Target, a hydrogenase maturation protease from Oscillatoria sp. FACHB-1407: MNVNTVNQTILVIGYGNSLRGDDGVGPHIASHVATWKIPHVEAIAVQQLTPDLAERLIEVDLVIFVDANLTHTKTVQVCPITISDSGMVTGHWCEPSILLAITQALYGHHPKAWWVTVPGSNFDLGETFSALIQQEINVALEAIHHLIQTARTTLYMKLE

Starting nanobody (VHH): QVQLVESGGGLVQAGASLRLSCAASGSIDDNTFNVMGWYRQAPGKQRELVAAILDDASIPNYADSVKGRFTISRDRAKNMVYLQMNSLKPEDTAVYYCNFKEFNWPNVYDSWGQGTQVTVSS

The two are predicted to dock like this:
Amino acid sequence: MNVNTVNQTILVIGYGNSLRGDDGVGPHIASHVATWKIPHVEAIAVQQLTPDLAERLIEVDLVIFVDANLTHTKTVQVCPITISDSGMVTGHWCEPSILLAITQALYGHHPKAWWVTVPGSNFDLGETFSALIQQEINVALEAIHHLIQTARTTLYMKLE
Amino acid sequence: QVQLVESGGGLVQAGASLRLSCAASGSIDDNTFNVMGWYRQAPGKQRELVAAILDDASIPNYADSVKGRFTISRDRAKNMVYLQMNSLKPEDTAVYYCNFKEFNWPNVYDSWGQGTQVTVSS
């Protein structure tokens, strides 16, 4: 059965510099998600988030941002991104939050958003992932898959 | 803080044109993104977005009700935004407000002008 509907679309954006070690994990994960070929799910890889992506954001119901981050924790983090009624960025203070705020300012609306961060340990010049981040890639992929399936389940229940 | 001064409103007949201007002054950070836009509020209605444009003028957007008739433009050097309003209709009657949003992580700074009245007679 085709579970696609006209109004439930998902965009996965993996961002980071693939020439800077673990900072390439976002693009890597986005490329992997693209191989899943899930209807109405798109995945793109970019080096950095830019305001022109706002036009892509207004075409989807849900966006999932994926990047590497040097954190004190050693686990994948999955956080919702919210913008207050006043337009102030709340929650996680990063480029995804600002891009959503710009999208809201330009278009008057924005999609629901999640931020998935993968713990990285080496951001020096190079194309090789650390052993630590390789372990966490699968955790991030499982989290993204879960977010996608949760969104698709919500859509199915609305149609019924 | 950013201060906004609108001009160009007035009373016109349906089908006419008006050009609104908005000057932004004050402390503007050239290293951050900002969006300037026009909102309008008719008596008894909610304020609604009319048009908005990113600081480098690369991404304009329009409400469906004005698309094709209104054009937003921006002079980055002068910190000016303009709204060219063509083929005006009585339903365009409202107070038009200039808006400036500056995205200076972790904050979004939001400034509004005092408004300028546009009245379109049939």

The site was largely hydrophobic, comprising the target's helical residues P51, D52, I98, A101, I102, A105, L106 and Y107, with M88 and W93 alongside. The nanobody's CDR1 and CDR2 lay against the helices, while CDR3 extended toward target M88 and W93. All complexes were modeled, and the binding outcomes were predicted from those models rather than measured. Residues are numbered sequentially along each chain, and each mutant was built on and compared with the incumbent, the best design up to that point.

The mutant carrying F33Y in CDR1 and N107G in CDR3 outperformed the starting design in silico. Tyrosine preserved the aromatic packing against target P51 and I102, and glycine grazed target W93 where asparagine had made no stable contact. These small differences did not explain the gain. Both substitutions were carried forward.

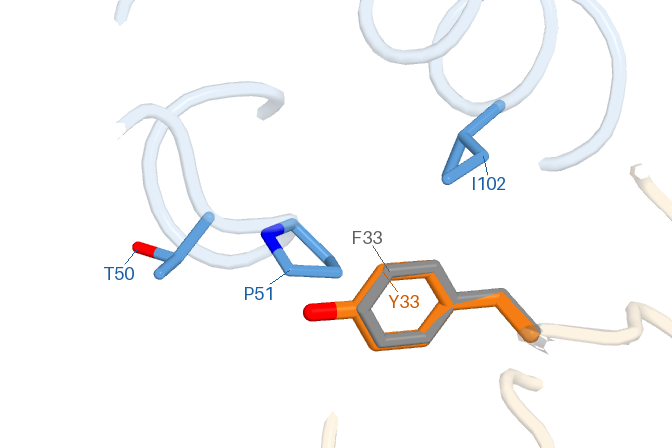
F33Y beside target T50, P51 and I102, with the old side chain gray, the new one orange and target residues blue. Each close-up shows one of several predicted models, with close polar atoms joined by dashes; a bond that most other predictions lack is treated as absent in the text.

Combining I53V and N61L in CDR2 with D110Q in CDR3 was predicted to weaken binding greatly. No reliable pose emerged. Binder I53 and D110 had been marginal at the interface, whereas N61 had packed against target L106 and Y107 and hydrogen-bonded to the L106 backbone. A leucine side chain cannot form that bond, making N61L the likeliest cause.

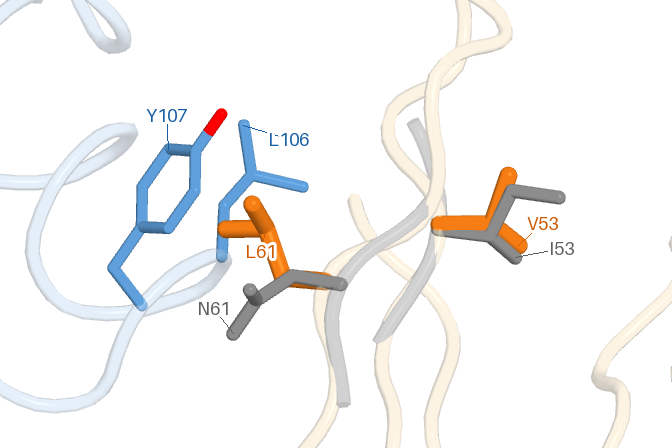
N61L and I53V near target L106 and Y107, with the mutant superimposed on the earlier pose.

With I59V in CDR2 and F103M in CDR3, the nanobody underperformed in silico. The shorter valine gave up packing on target P51 and L106, while methionine met target A101 and I102 as phenylalanine had. Lost CDR2 packing may have outweighed gains elsewhere, including a backbone hydrogen bond from binder P106 to target V89.

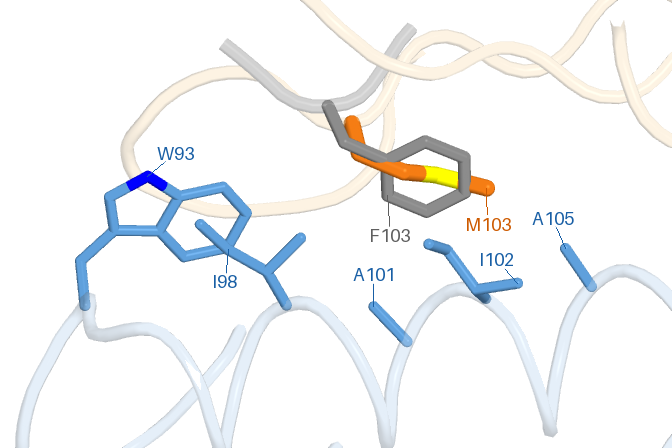
F103M among target W93, I98, A101, I102 and A105.

The CDR3 substitutions F103I, W105S and D110E together were predicted to strengthen binding. Isoleucine added target W93 to the A101 and I102 contacts, serine still packed on W93, and glutamate had no stable partner. Binder Y33 reached target I98, and binder P106 and V108 formed backbone hydrogen bonds with target V89 and G87, respectively. Removing two bulky rings may have let the loop settle against this strand. This mutant became the incumbent.

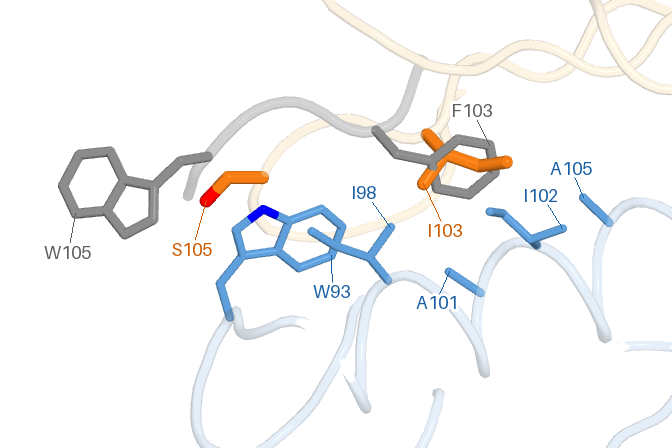
F103I and W105S with target W93, I98, A101, I102 and A105.

A mutant with K101T, I103T and P106I, all in CDR3, underperformed in silico. Position 101 still met target A105, but T103 only brushed the hydrophobic patch that isoleucine had occupied, as might be expected of a smaller, polar side chain. Position 106 left target M88, and the backbone bonds to target V89 and G87 disappeared.

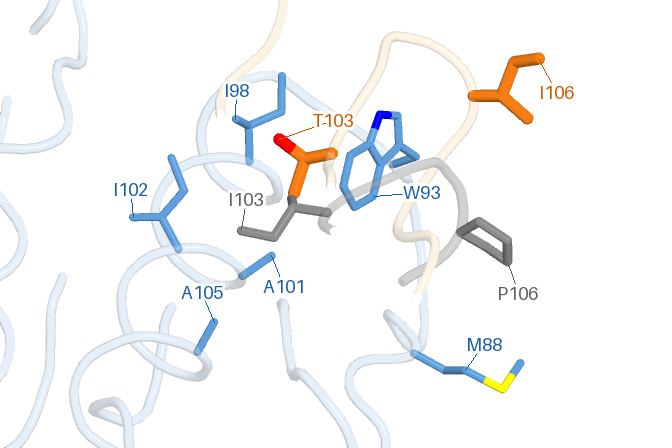
I103T and P106I near target M88, W93, I98, A101, I102 and A105.

Introducing I59M, K101Q and G107K was predicted to strengthen binding. The longer, flexible methionine kept target P51, D52 and L106 and also reached E55. Glutamine retained target A105, and lysine packed on target M88, which glycine had only skimmed. Binder I103 gained target I98, although N61 lost its packing on target L106. Broader coverage plausibly explained the gain, and all three substitutions passed into the new incumbent.

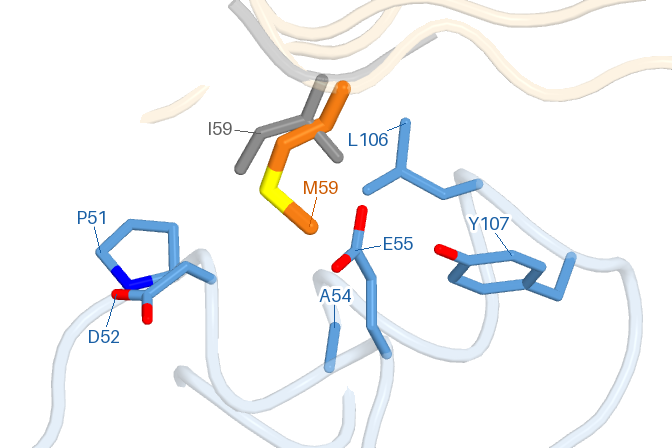
I59M beside target P51, D52, A54, E55, L106 and Y107.

The pair Q101V and I103V underperformed that incumbent in silico. V101 maintained the contact with target A105, but V103, a carbon smaller than isoleucine, no longer reached target I102. Binder P106 also lost target M88 and its bond to V89. New packing on target G87 apparently did not compensate.

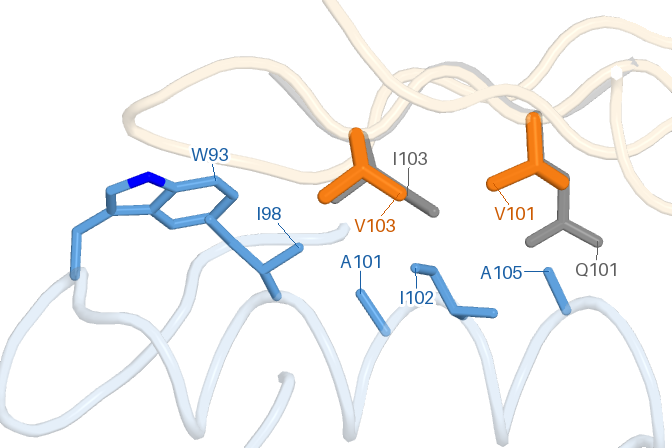
I103V and Q101V facing target W93, I98, A101, I102 and A105.

Y33E, Q101L and S105T together were predicted to weaken binding sharply. Glutamate made only glancing contact where tyrosine had covered target P51, I98 and I102, and a charge probably suited this nonpolar surface poorly. L101 kept target A105, while T105 loosened from target W93. Binder I103 lost W93 too, and the bond to target V89 was absent.

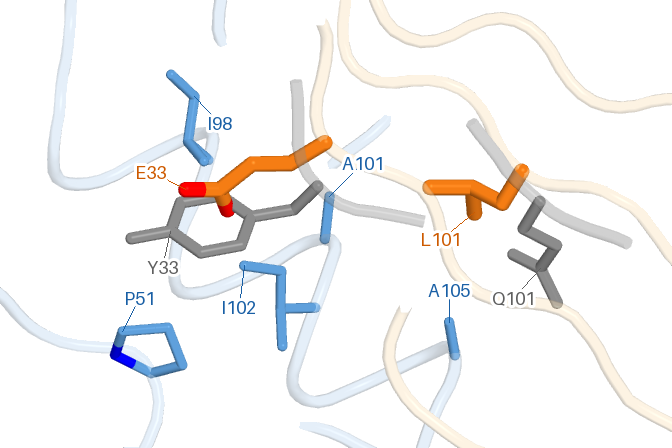
Y33E and Q101L near target P51, I98, A101, I102 and A105.

The mutant bearing A52V in CDR2 and N104W in CDR3 underperformed by a wide margin in silico. Valine still touched target L106, and tryptophan packed on target V89, but the pose shifted. Binder S105 gained target S97 and I98, while I103 lost target W93 and I98 and framework L49 lost target Y107. Added bulk at either position could have displaced the nanobody.

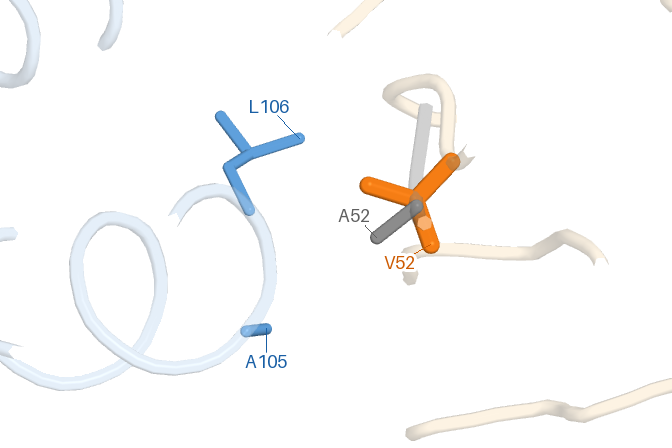
A52V against target A105 and L106.

For Y33Q, I103L and P106S, the prediction was much weaker binding. Glutamine retained only target I102 from the tyrosine's footprint, and serine lost the proline's hold on target M88 and V89. Leucine kept target A101 and I102 but missed W93 and I98. Since leucine and isoleucine are isomers, shape seemed to matter at position 103 as well as hydrophobicity.

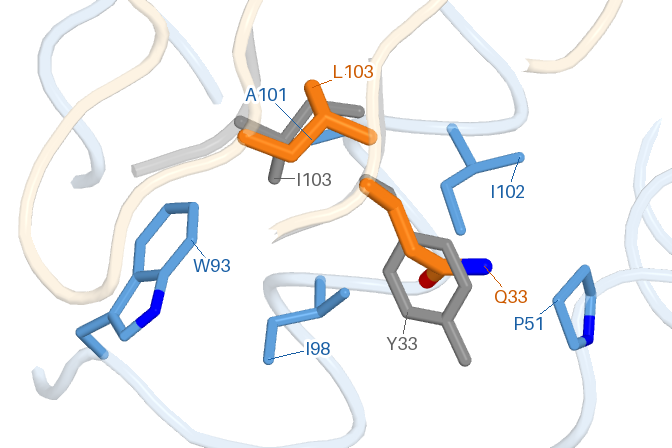
I103L and Y33Q with target P51, W93, I98, A101 and I102.

The adjacent substitutions P106R and K107Y underperformed in silico. Neither new residue packed firmly on target M88, the bond to target V89 was lost, and binder I103 separated from target W93. Proline restricts backbone rotation, so its removal may have cost the loop a shape suited to the strand.

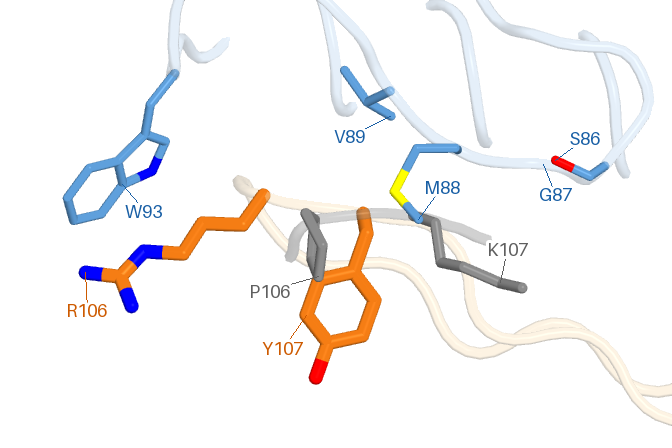
K107Y and P106R beside target S86, G87, M88, V89 and W93.

A large weakening of binding was predicted for N61S, I103H and V108T. Serine preserved the hydrogen bond to target L106 and the packing on Y107, pointing suspicion toward the CDR3 changes. The more polar histidine missed target W93 and I98, and T108 lost the backbone bond to target G87. The pose shifted, and binder Y33, Q101 and P106 also shed contacts.

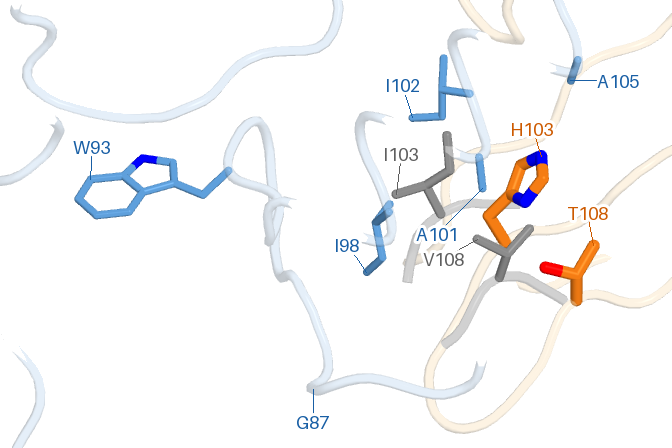
I103H and V108T near target G87, W93, I98, A101, I102 and A105.

I103P, S105L and P106I yielded a mutant that underperformed in silico. The compact proline at 103 packed only on target A101, and L105 met target I98 instead of W93. I106 traded target M88 and V89 for a backbone hydrogen bond to W93, which apparently could not offset the thinner packing.

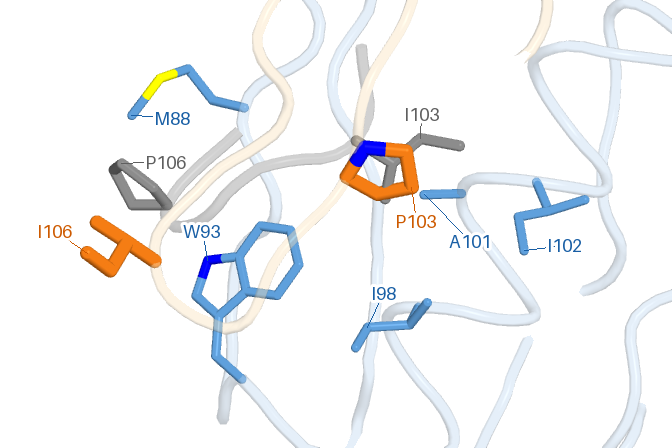
I103P and P106I among target M88, W93, I98, A101 and I102.

Pairing A52V with P106A was predicted to weaken binding substantially. Position 106 left target M88 and V89 for S97, and binder I103 lost target W93. V52 stayed on target L106, but binder L49 lost target Y107, as in the earlier A52V mutant. The repetition suggested that valine crowded this region, although it was never tested alone.

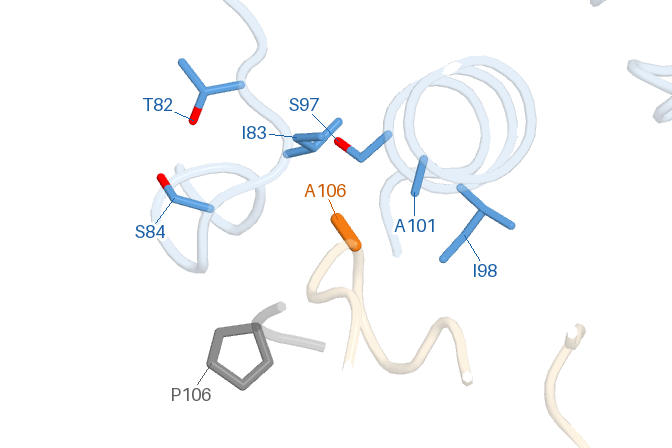
P106A near target T82, I83, S84, S97, I98 and A101, with the old binder superimposed on the new pose.

The combination of M59I, P106R and K107G underperformed in silico. Isoleucine only grazed target L106 and Y107, abandoning the methionine's reach across P51, D52 and E55. Positions 106 and 107 both left target M88. Binder N104 and S105 made backbone hydrogen bonds to target W93, but I103 and S105 stopped packing on it.

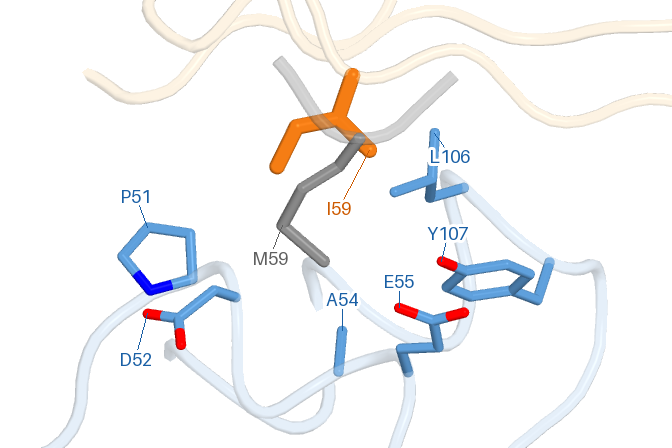
M59I with target P51, D52, A54, E55, L106 and Y107.

With Y33F, V35A and P106S, binding was predicted to weaken markedly. Phenylalanine reproduced the tyrosine's contacts, so the other substitutions were likelier causes. Alanine in CDR1 seemed too small to replace valine against target A105 and L106. S106 made a backbone bond to target W93 in place of V89, and both it and binder K107 were off target M88.

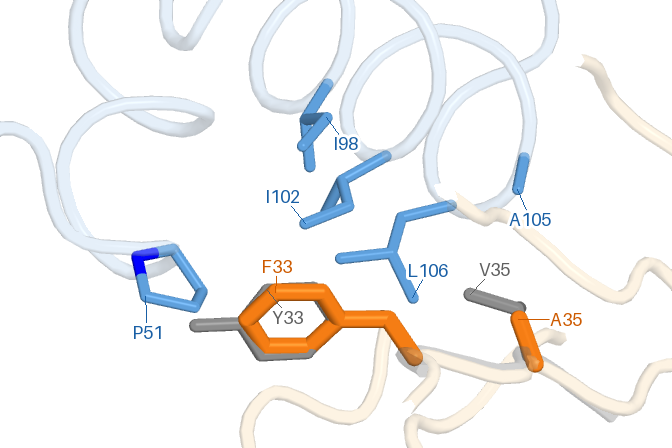
Y33F and V35A facing target P51, I98, I102, A105 and L106.

The double mutant M59I and P106R underperformed heavily in silico. Neither residue held a stable contact, binder I103 and S105 lost target W93, and V108 lost its bond to target G87. The same pair had cost less when accompanied by K107G, perhaps because glycine's flexibility helped the altered loop adapt.

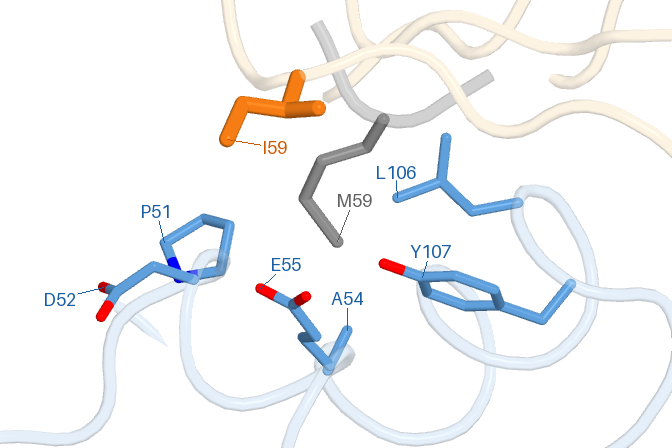
M59I near target P51, D52, A54, E55, L106 and Y107.

The best design overall was therefore the incumbent carrying F33Y, I59M, K101Q, F103I, W105S, N107K and D110E relative to the start. It far outperformed the starting nanobody in silico, and its interface was modeled with confidence.

Final nanobody: QVQLVESGGGLVQAGASLRLSCAASGSIDDNTYNVMGWYRQAPGKQRELVAAILDDASMPNYADSVKGRFTISRDRAKNMVYLQMNSLKPEDTAVYYCNFQEINSPKVYESWGQGTQVTVSS

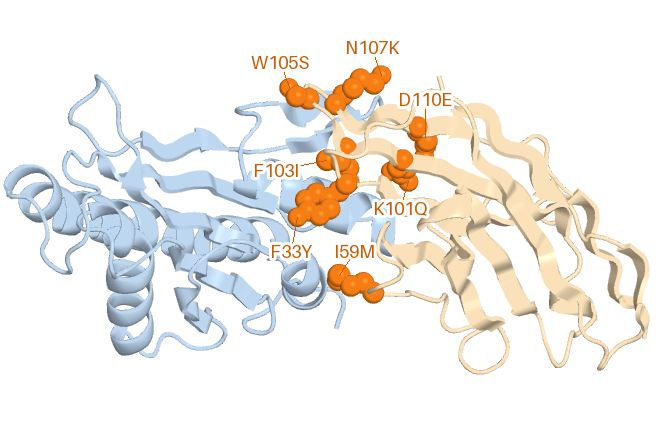
The final complex, with the target pale blue, the binder pale orange and side chains differing from the start as orange spheres.

Because the substitutions were made in groups, preferences at individual positions remained inferences. On the target's helices, the predictions favored fitted hydrophobic packing: an aromatic ring at binder position 33 over target P51, I98 and I102, isoleucine at 103 spanning target W93, I98, A101 and I102, and methionine at 59 reaching target E55. Around target A105, L106 and Y107, they favored binder V35, L49, a small A52 and a hydrogen-bonding side chain at 61. Position 101 met target A105 with varied side chains, glutamine being the one retained.

Along the target's G87 to V89 strand, the predictions favored binder P106 and V108 making backbone hydrogen bonds, with K107 on target M88 and a small S105 beside target W93. They disfavored glutamate or glutamine at 33, leucine at 61, added bulk at 52, shortened side chains at 35 or 59, and every tested replacement of I103 or P106.